Q: How does a nanobody grip a mostly helical surface that offers little more than small hydrophobic side chains, with charged residues at its edges? The target is an actinomycete 3-ketoacyl-(acyl-carrier-protein) reductase.

Target sequence: MWSVTHSTPIPQNFPQSSDLTGRSALVTGASRGIGEAIATELARRGASVVITSRKAEPLEEAAGRIRESVPGATVSVCAANTGDADDRSAAVAAAVAQGGIHILVNNTGIAPLAGPLMGADLSAYRKTFDTNVVAALGFVQEAYRAGMKETGGSIVNIASVAGLRSTGVIAAYGTSKAALIRLTAELAWELGPNIRVNAIAPSVVRTKFASVFTEGDNEARVASSYPLKRIGEPEDVARAVAFLASDESAWITGETLTVDGGMLATGGS

Starting nanobody: DVQLVESGGGLVQPGGSLRLSCAASESISNKYVMAWYRQGPGEQRELVAVIAKNKEPKYADSVKGRFTISRDNAKNMVYLLMSNLRPEDTAVYYCNRFGYDPWGQGTQVTVSS

Folding the sequences together gives this model.
């Protein structure tokens, strides 16, 4: 076992797996991909987890996978349209029923527009902001009122490197993620000291949907532009979320952590 | 401003059953997330059960399998059916819109042998 600077043994009983015991979490957009991986990792660390997405059947299937992967996990489902205030309230109430609301992960996001902004349908643009920004704030408001104000907690917003630099193709999504990054900092100021608010900005991550576009030479081409020479896995994001949800990050708030294999910092001129 | 009036509490023996009722002053039937809370002596108010439109009800672990929340949209009522009651269920029970500050008087449930 080794330390960062020296060959020092790593303790066999690394306590990381149990550091969320007694915590109750809500993860949005968790029927697959990054959201499911986040829910799985929080459950593995001992949290009770509510997962939500629009459709009940995929959500129940995801809950089943989590329970199989993490024996003894407490996982509940709440199908919810994140744009509906009553559905947001119901999802938070489900978490409170499990013992409170201590961790909120805003992972739901949409990208219905591709191409130039000059051709963008403004109704779709508004919907992008309603889902990626307004609904995220709505969940924070619900969690705050439902008990996080008193108990404290951690809020993690899943943004994107598209919110930190232009992509050329998904600009509406990118502007919404930039707004979410700014909102994260504003909430960190307003909700401190008891509540920390941070964002994760991933680049390309292997999801079931994205695997169609990254198969064969496409994945190799994307990976070659990253210092770490691979695209991300949902678990790469999930572990970063769990760190930000835990007391190990107690001095971190208002931060946007890039989880992108080094792409953004080295993406060049 | 919706007003909520709880009723149906009382003294019951362990293992017994009781149905609490919550009458609303105006239509709340399918619009709001409705909840039952309870507050025992010297304790903070805790959520017991919640019901939302088109969703399965959710329950605190301490009451799961013993309590059932339901609503009657035509009568503007929310109910809590409590069965297999235990002394630790002794509390004032409140019906409220989840997260809404104004509270009713509640209804006392006492489980005592």
């Amino acid at each position: 076992m080794w330390s960062v600077t020296h060959s020092t043994p790593i303790p066999q009983n690394f306590p990381q797996s149990s550091d969320l015991t007694g915590r109750s979490a809500l993860v949005t957009g968790a029927s697959r991909g990054i959201g499911e991986a986040i829910a799985t990792e929080l459950a593995r660390r001992g949290a009770s987890v509510v997962i939500t997405s629009r459709k009940a059947e995929p959500l129940e299937e995801a809950a089943g996978r989590i329970r199989e992967s993490v024996p003894g996990a407490t996982v509940s489902v709440c199908a919810a349209n994140t744009g509906d205030a009553d559905d947001r309230s119901a999802a938070v109430a489900a978490a409170v029923a499990q013992g409170g609301i201590h961790i909120l992960v805003n992972n739901t996001g949409i990208a219905p527009l591709a191409g130039p902004l000059m051709g963008a349908d403004l109704s779709a643009y508004r919907k992008t902001f309603d889902t990626n920004v307004v609904a995220a704030l709505g969940f924070v408001q619900e969690a705050y009122r439902a008990g996080m104000k008193e108990t404290g907690g951690s809020i993690v917003n899943i943004a994107s490197v598209a919110g930190l630099r232009s992509t050329g193709v998904i600009a509406a999504y990118g502007t919404s993620k930039a707004a979410l990054i700014r909102l994260t900092a504003e909430l960190a100021w307003e909700l401190g000291p008891n509540i920390r608010v941070n964002a994760i900005a991933p680049s390309v991550v292997r999801t079931k949907f994205a695997s169609v576009f990254t198969e064969g030479d496409n994945e190799a081409r994307v990976a070659s532009s990253y210092p770490l020479k691979r695209i991300g896995e949902p678990e790469d994001v999930a572990r970063a979320v769990a760190f930000l949800a835990s007391d190990e990050s107690a001095w971190i708030t208002g931060e946007t952590l890039t989880v992108d294999g080094g792409m953004l910092a080295t993406g060049g001129s | 401003d919706v007003q909520l009036v709880e009723s149906g509490g009382g003294l019951v023996q362990p293992g017994g059953s009781l149905r609490l009722s919550c009458a609303a002053s105006e239509s709340i039937s399918n619009k709001y997330v409705m909840a039952w809370y309870r507050q025992g002596p010297g304790e903070q108010r805790e959520l017991v059960a919640v019901i939302a439109k088109n969703k399965e009800p959710k329950y605190a672990d301490s009451v799961k399998g013993r309590f059932t929340i339901s609503r009657d949209n035509a009568k503007n009522m929310v109910y809590l059916l409590m069965s297999n009651l235990r002394p630790e269920d002794t509390a004032v029970y409140y019906c409220n819109r989840f997260g809404y500050d104004p509270w009713g008087q509640g209804t006392q449930v006492t489980v005592s042998s």

A: Such a surface has little to bury, and covering a charge is costly unless a partner replaces the displaced water. All structures and binding outcomes here are computed, not measured. Numbering runs sequentially along each chain, without an antibody scheme.

Q: Round one is Y59V, in the binder's CDR2. True or false: predicted binding gets weaker.

A: The starting design has no reliable pose, so Y59 has no assignable partners. True, it is predicted to bind less well. The variant cannot be placed either, and Y59 stays.

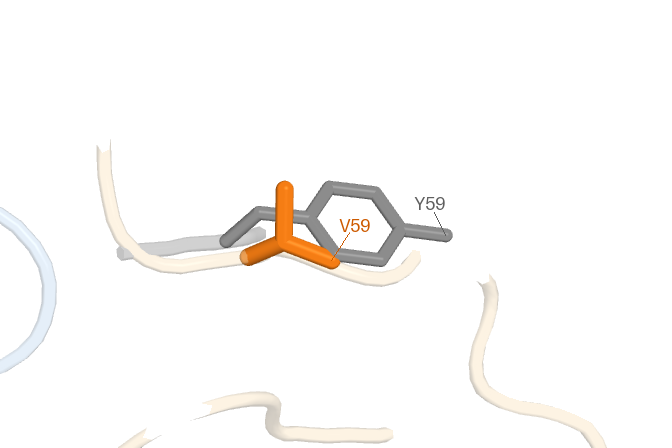
Y59V, with no target residue near enough to draw; close-ups show old side chains gray, new ones orange and target residues blue. Each close-up shows one of several predicted models, with close polar atoms joined by dashes; a bond that most other predictions lack is treated as absent in the text.

Q: What's the binding outcome of Y59E, at that same unplaced tyrosine?

A: A predicted reduction, again without a settled pose. Both replacements remove an aromatic ring, which may matter, but no contacts explain the losses.

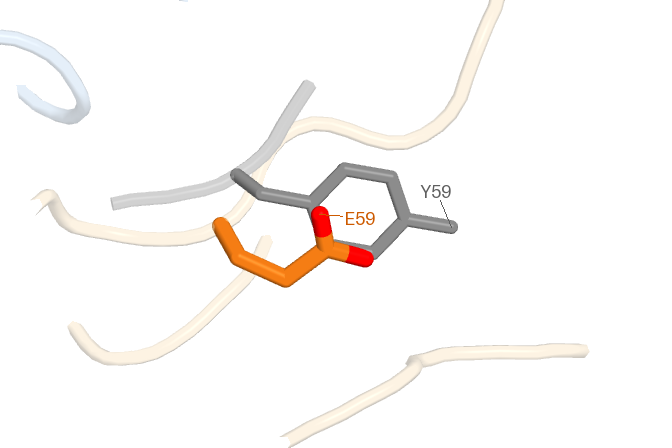
Y59E, with no target residue close enough to show.

Q: Consider F98T in CDR3, where the phenylalanine's partners are also unknown. Does it raise, lower or preserve binding?

A: It lowers predicted binding, and the pose remains uncertain. Losing a large hydrophobic side chain may be the cost. F98 stays.

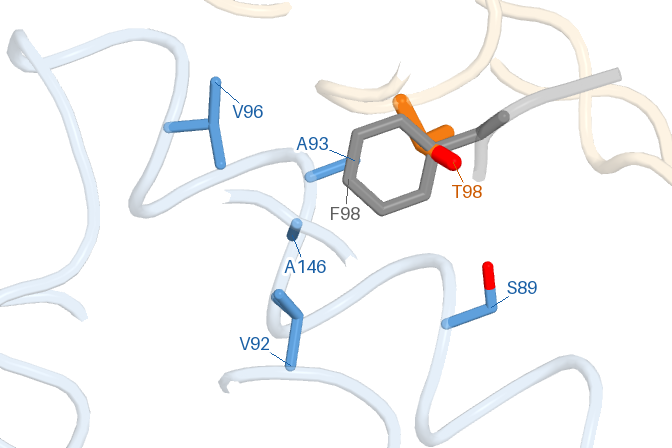
F98T with target residues S89, V92, A93, V96 and A146.

Q: Would V33T in CDR1, K58F in CDR2 and D101E in CDR3 together help or hurt? None of the old residues has defined contacts.

A: Hurt, the predictions say. No dependable pose emerges, and the blame cannot be divided. All three are dropped.

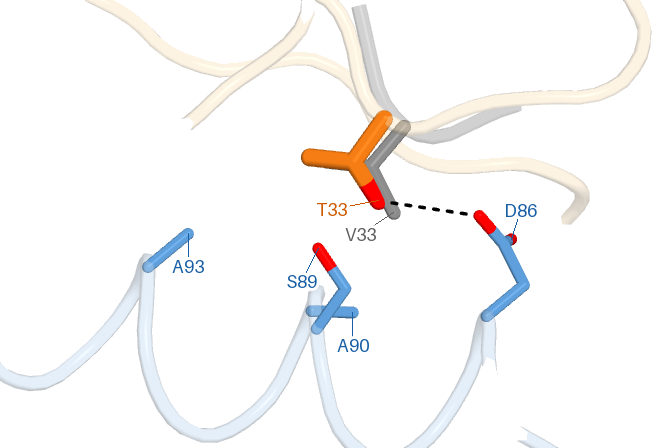
V33T with target residues D86, S89, A90 and A93.

Q: Next come Y32A in CDR1 with K55E and K58M in CDR2, again at positions without known partners. True or false: the binder no longer binds as well.

A: True, computed binding falls. The set removes a ring and two positive charges, but without a trustworthy pose the cause is open. The starting sequence remains the working design.

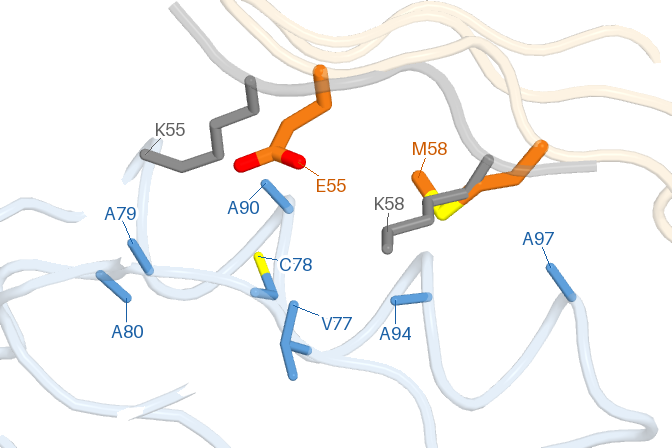
K55E and K58M with target residues including V77, C78, A79 and A94.

Q: What's the outcome of G99S, at a CDR3 glycine with no established contacts?

A: A large predicted improvement, and the binder now has a defined pose. S99 hydrogen-bonds to target E142 and rests against target R145 and A146. Serine adds a small polar group and is less flexible than glycine, so it may both engage this charged edge and steady the loop. G99S joins the working design.

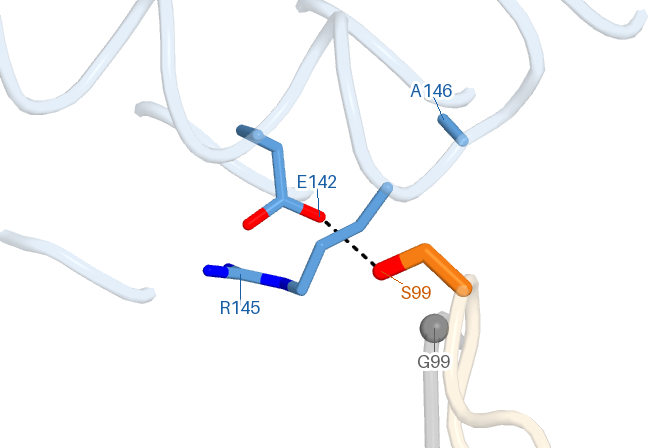
G99S with target residues E142, R145 and A146.

Q: Consider V33T alone. The binder's V33 now lies against target S89 and A90. Is binding raised, lowered or preserved?

A: Raised, in the prediction. T33 hydrogen-bonds to target D86, with a backbone hydrogen bond to it as well. Binder A52 gains contact with target A90, while binder S99 loses its bond to target E142. Threonine is about valine's size, and its hydroxyl probably suits the nearby carboxylate. The mutation is kept. It also belonged to a losing set in round four, so a set's result need not apply to each member.

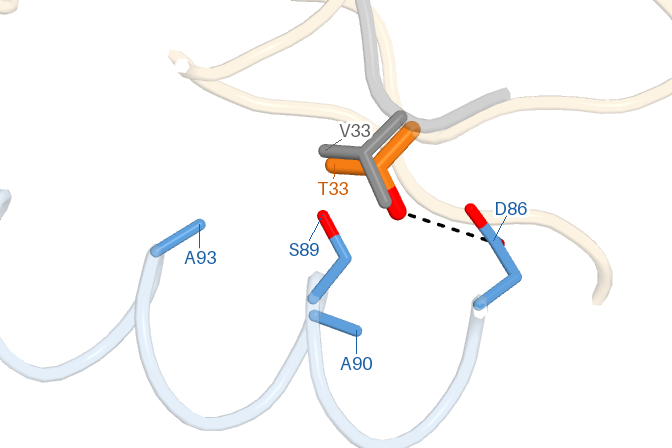
V33T beside target residues D86, S89, A90 and A93.

Q: Would K53R, E56Q and K58F, all in CDR2, help or hurt?

A: Beforehand, K53 only grazes target D86, E56 has no steady partner, and K58 hydrogen-bonds to the backbone of target V77 while touching target A94. The mutations are predicted to help greatly.

R53 forms salt bridges with target D84, D86 and D87, and leans on D86. Q56 takes over the bond to the V77 backbone, and F58 sits against target C78 and A94. Binder T33 now touches target A90 in place of binder A52, and binder K55 loses its contacts with target C78 and the A79 backbone.

Arginine's broad charged group plausibly spans the aspartates better than lysine. Glutamine can donate a hydrogen bond where glutamate cannot, perhaps freeing position 58 for hydrophobic packing. All three are carried forward, though none can be credited separately.

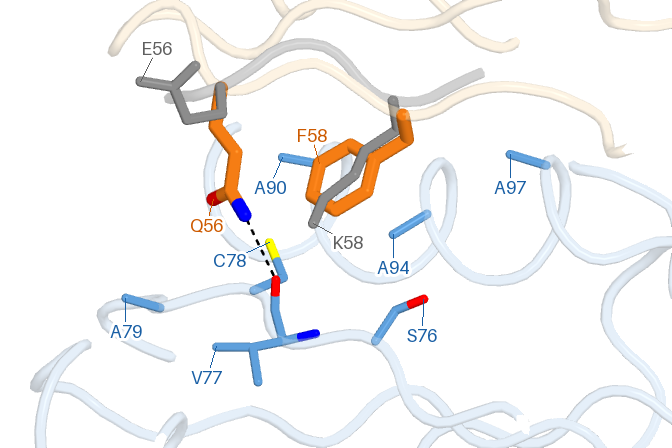
K58F and E56Q with target residues including V77, C78, A79 and A94.

Q: True or false: with R53I, Y59M and S99P, the binder falls behind the working design.

A: R53 holds the three target aspartates, while Y59 just brushes target A97 and S99 now only skims target R145 and A146. True, predicted binding is far weaker, and the pose becomes uncertain. Isoleucine cannot form salt bridges and proline may distort CDR3, but the effects are not separated. The set is discarded.

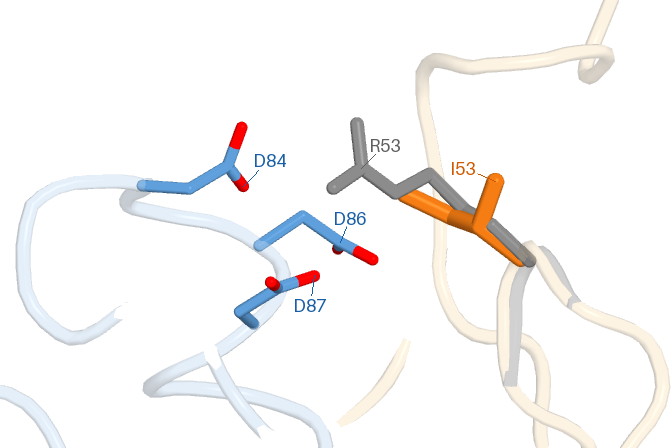
R53I laid onto the earlier design's pose, with target residues D84, D86 and D87.

Q: What's the binding outcome of F58Y, F98I and S99G?

A: F58 contacts target C78 and A94, F98 covers target V92, A93, V96 and A146, and S99 keeps its light touch. The outcome is a large predicted reduction, with no reliable placement. The set undoes the earlier serine mutation, removes the ring over a hydrophobic patch and adds a hydroxyl to another packing ring. Any of these could contribute, and none is kept.

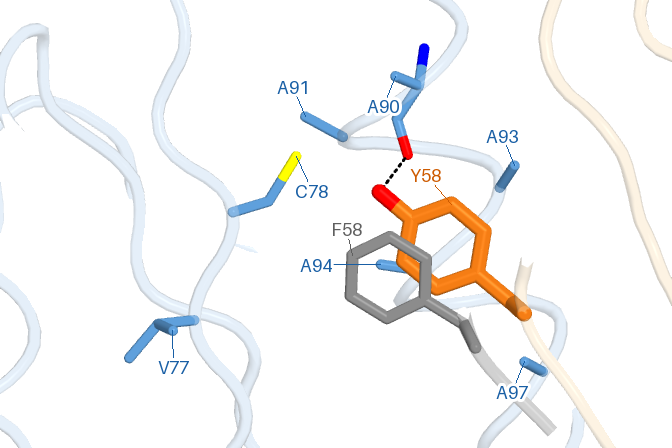
F58Y with target residues including V77, C78, A90 and A94.

Q: Consider S99K alone, given how lightly serine meets target R145 and A146. Does it raise, lower or preserve binding?

A: It lowers modelled binding. K99 does pack against target A146, but a long, positive side chain may sit poorly beside target R145. Serine stays.

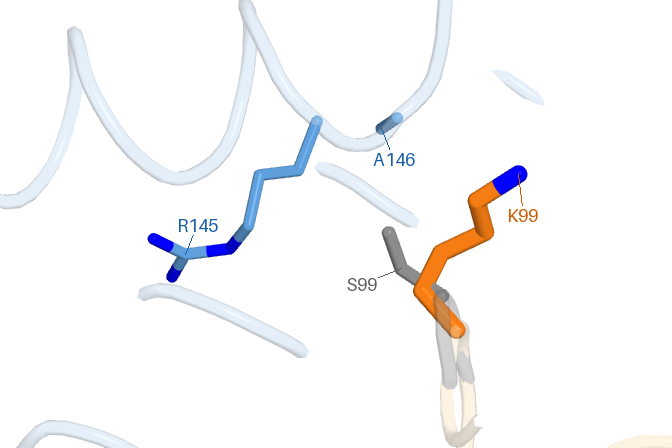
S99K with target residues R145 and A146.

Q: Y32, in the binder's CDR1, hardly reaches target D86. Would Y32H help or hurt?

A: It is predicted to hurt. H32 makes the same marginal contact, so the contacts don't explain the loss. Tyrosine is retained.

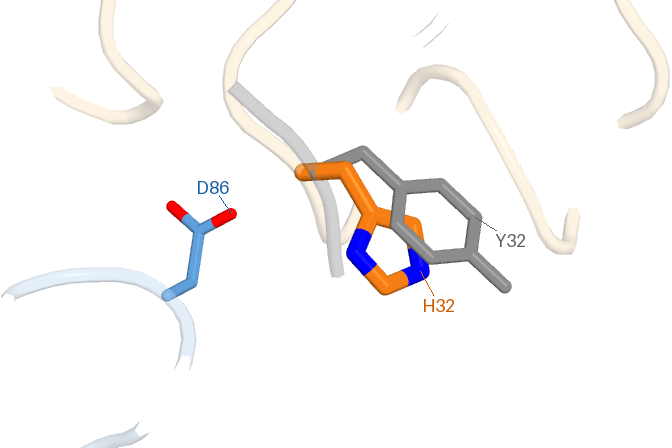
Y32H with target residue D86.

Q: True or false: R53V, Y59W and F98L together weaken binding. R53 bridges the target's aspartates, Y59 grazes target A97, and F98 covers the patch around target V92.

A: True, and by a wide predicted margin, leaving no clear pose. Lost salt bridges and lost aromatic packing are plausible causes, though the bulkier tryptophan may also matter. The working design stands.

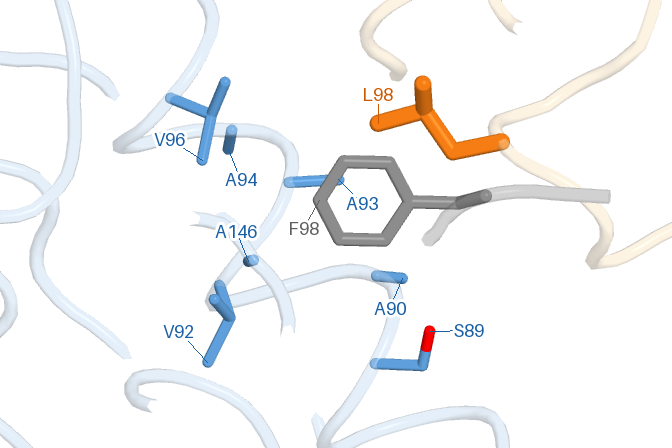
F98L with target residues including V92, A93, V96 and A146.

Q: What's the outcome of Y32K, replacing the tyrosine at the fringe of target D86?

A: A reduction in predicted binding. K32 scarcely touches D86 and forms no salt bridge despite the opposite charge. Since histidine also loses here, tyrosine may support the loop's shape, though the contacts don't show that. Y32 stays.

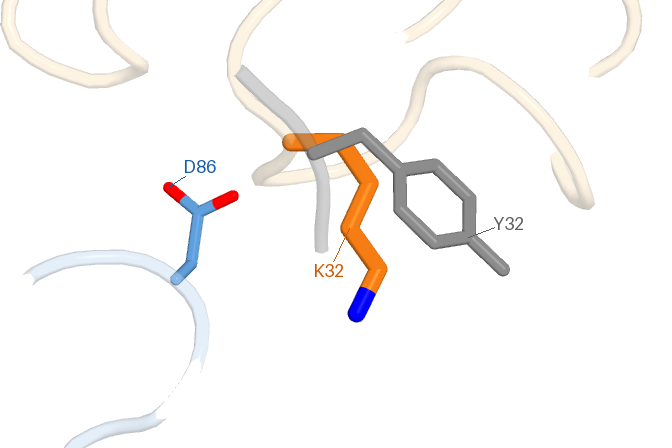
Y32K with target residue D86.

Q: Which design comes out best overall?

A: The one carrying V33T, K53R, E56Q, K58F and G99S. It has a confidently modelled interface and is predicted to bind far better than the start.

Its sequence: DVQLVESGGGLVQPGGSLRLSCAASESISNKYTMAWYRQGPGEQRELVAVIARNKQPFYADSVKGRFTISRDNAKNMVYLLMSNLRPEDTAVYYCNRFSYDPWGQGTQVTVSS

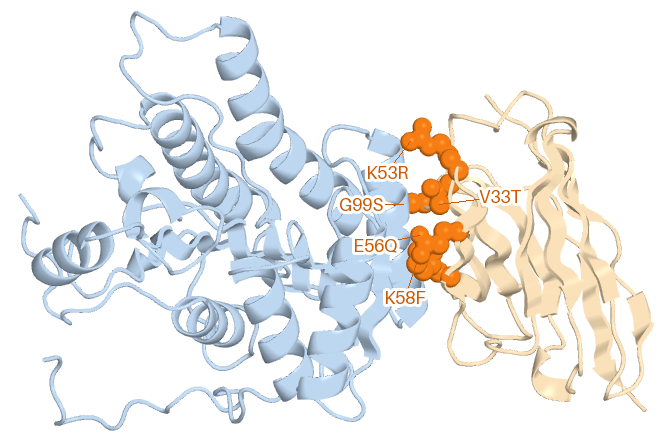
The final complex, with the target pale blue, the binder pale orange and side chains that differ from the start as orange spheres.

Q: So what does this target want from a binder?

A: The predictions favor hydrophobic cover for the target's alanines and valines. Binder F98 lies over target V92, A93, V96 and A146, and binder F58 against target C78 and A94. Binder V50 meets target A93, and the binder's framework L47 meets target V96 and A97.

Around that core they favor matched polar groups on the binder: arginine at 53 for target D84, D86 and D87, threonine at 33 for D86, and glutamine at 56 for the target's V77 backbone. Position 99 does best with a small, polar serine.

They disfavor lysine at binder position 99 and the tested replacements of Y32 and Y59. Aliphatic residues in place of R53 or F98 also look risky, although those appear only alongside other mutations.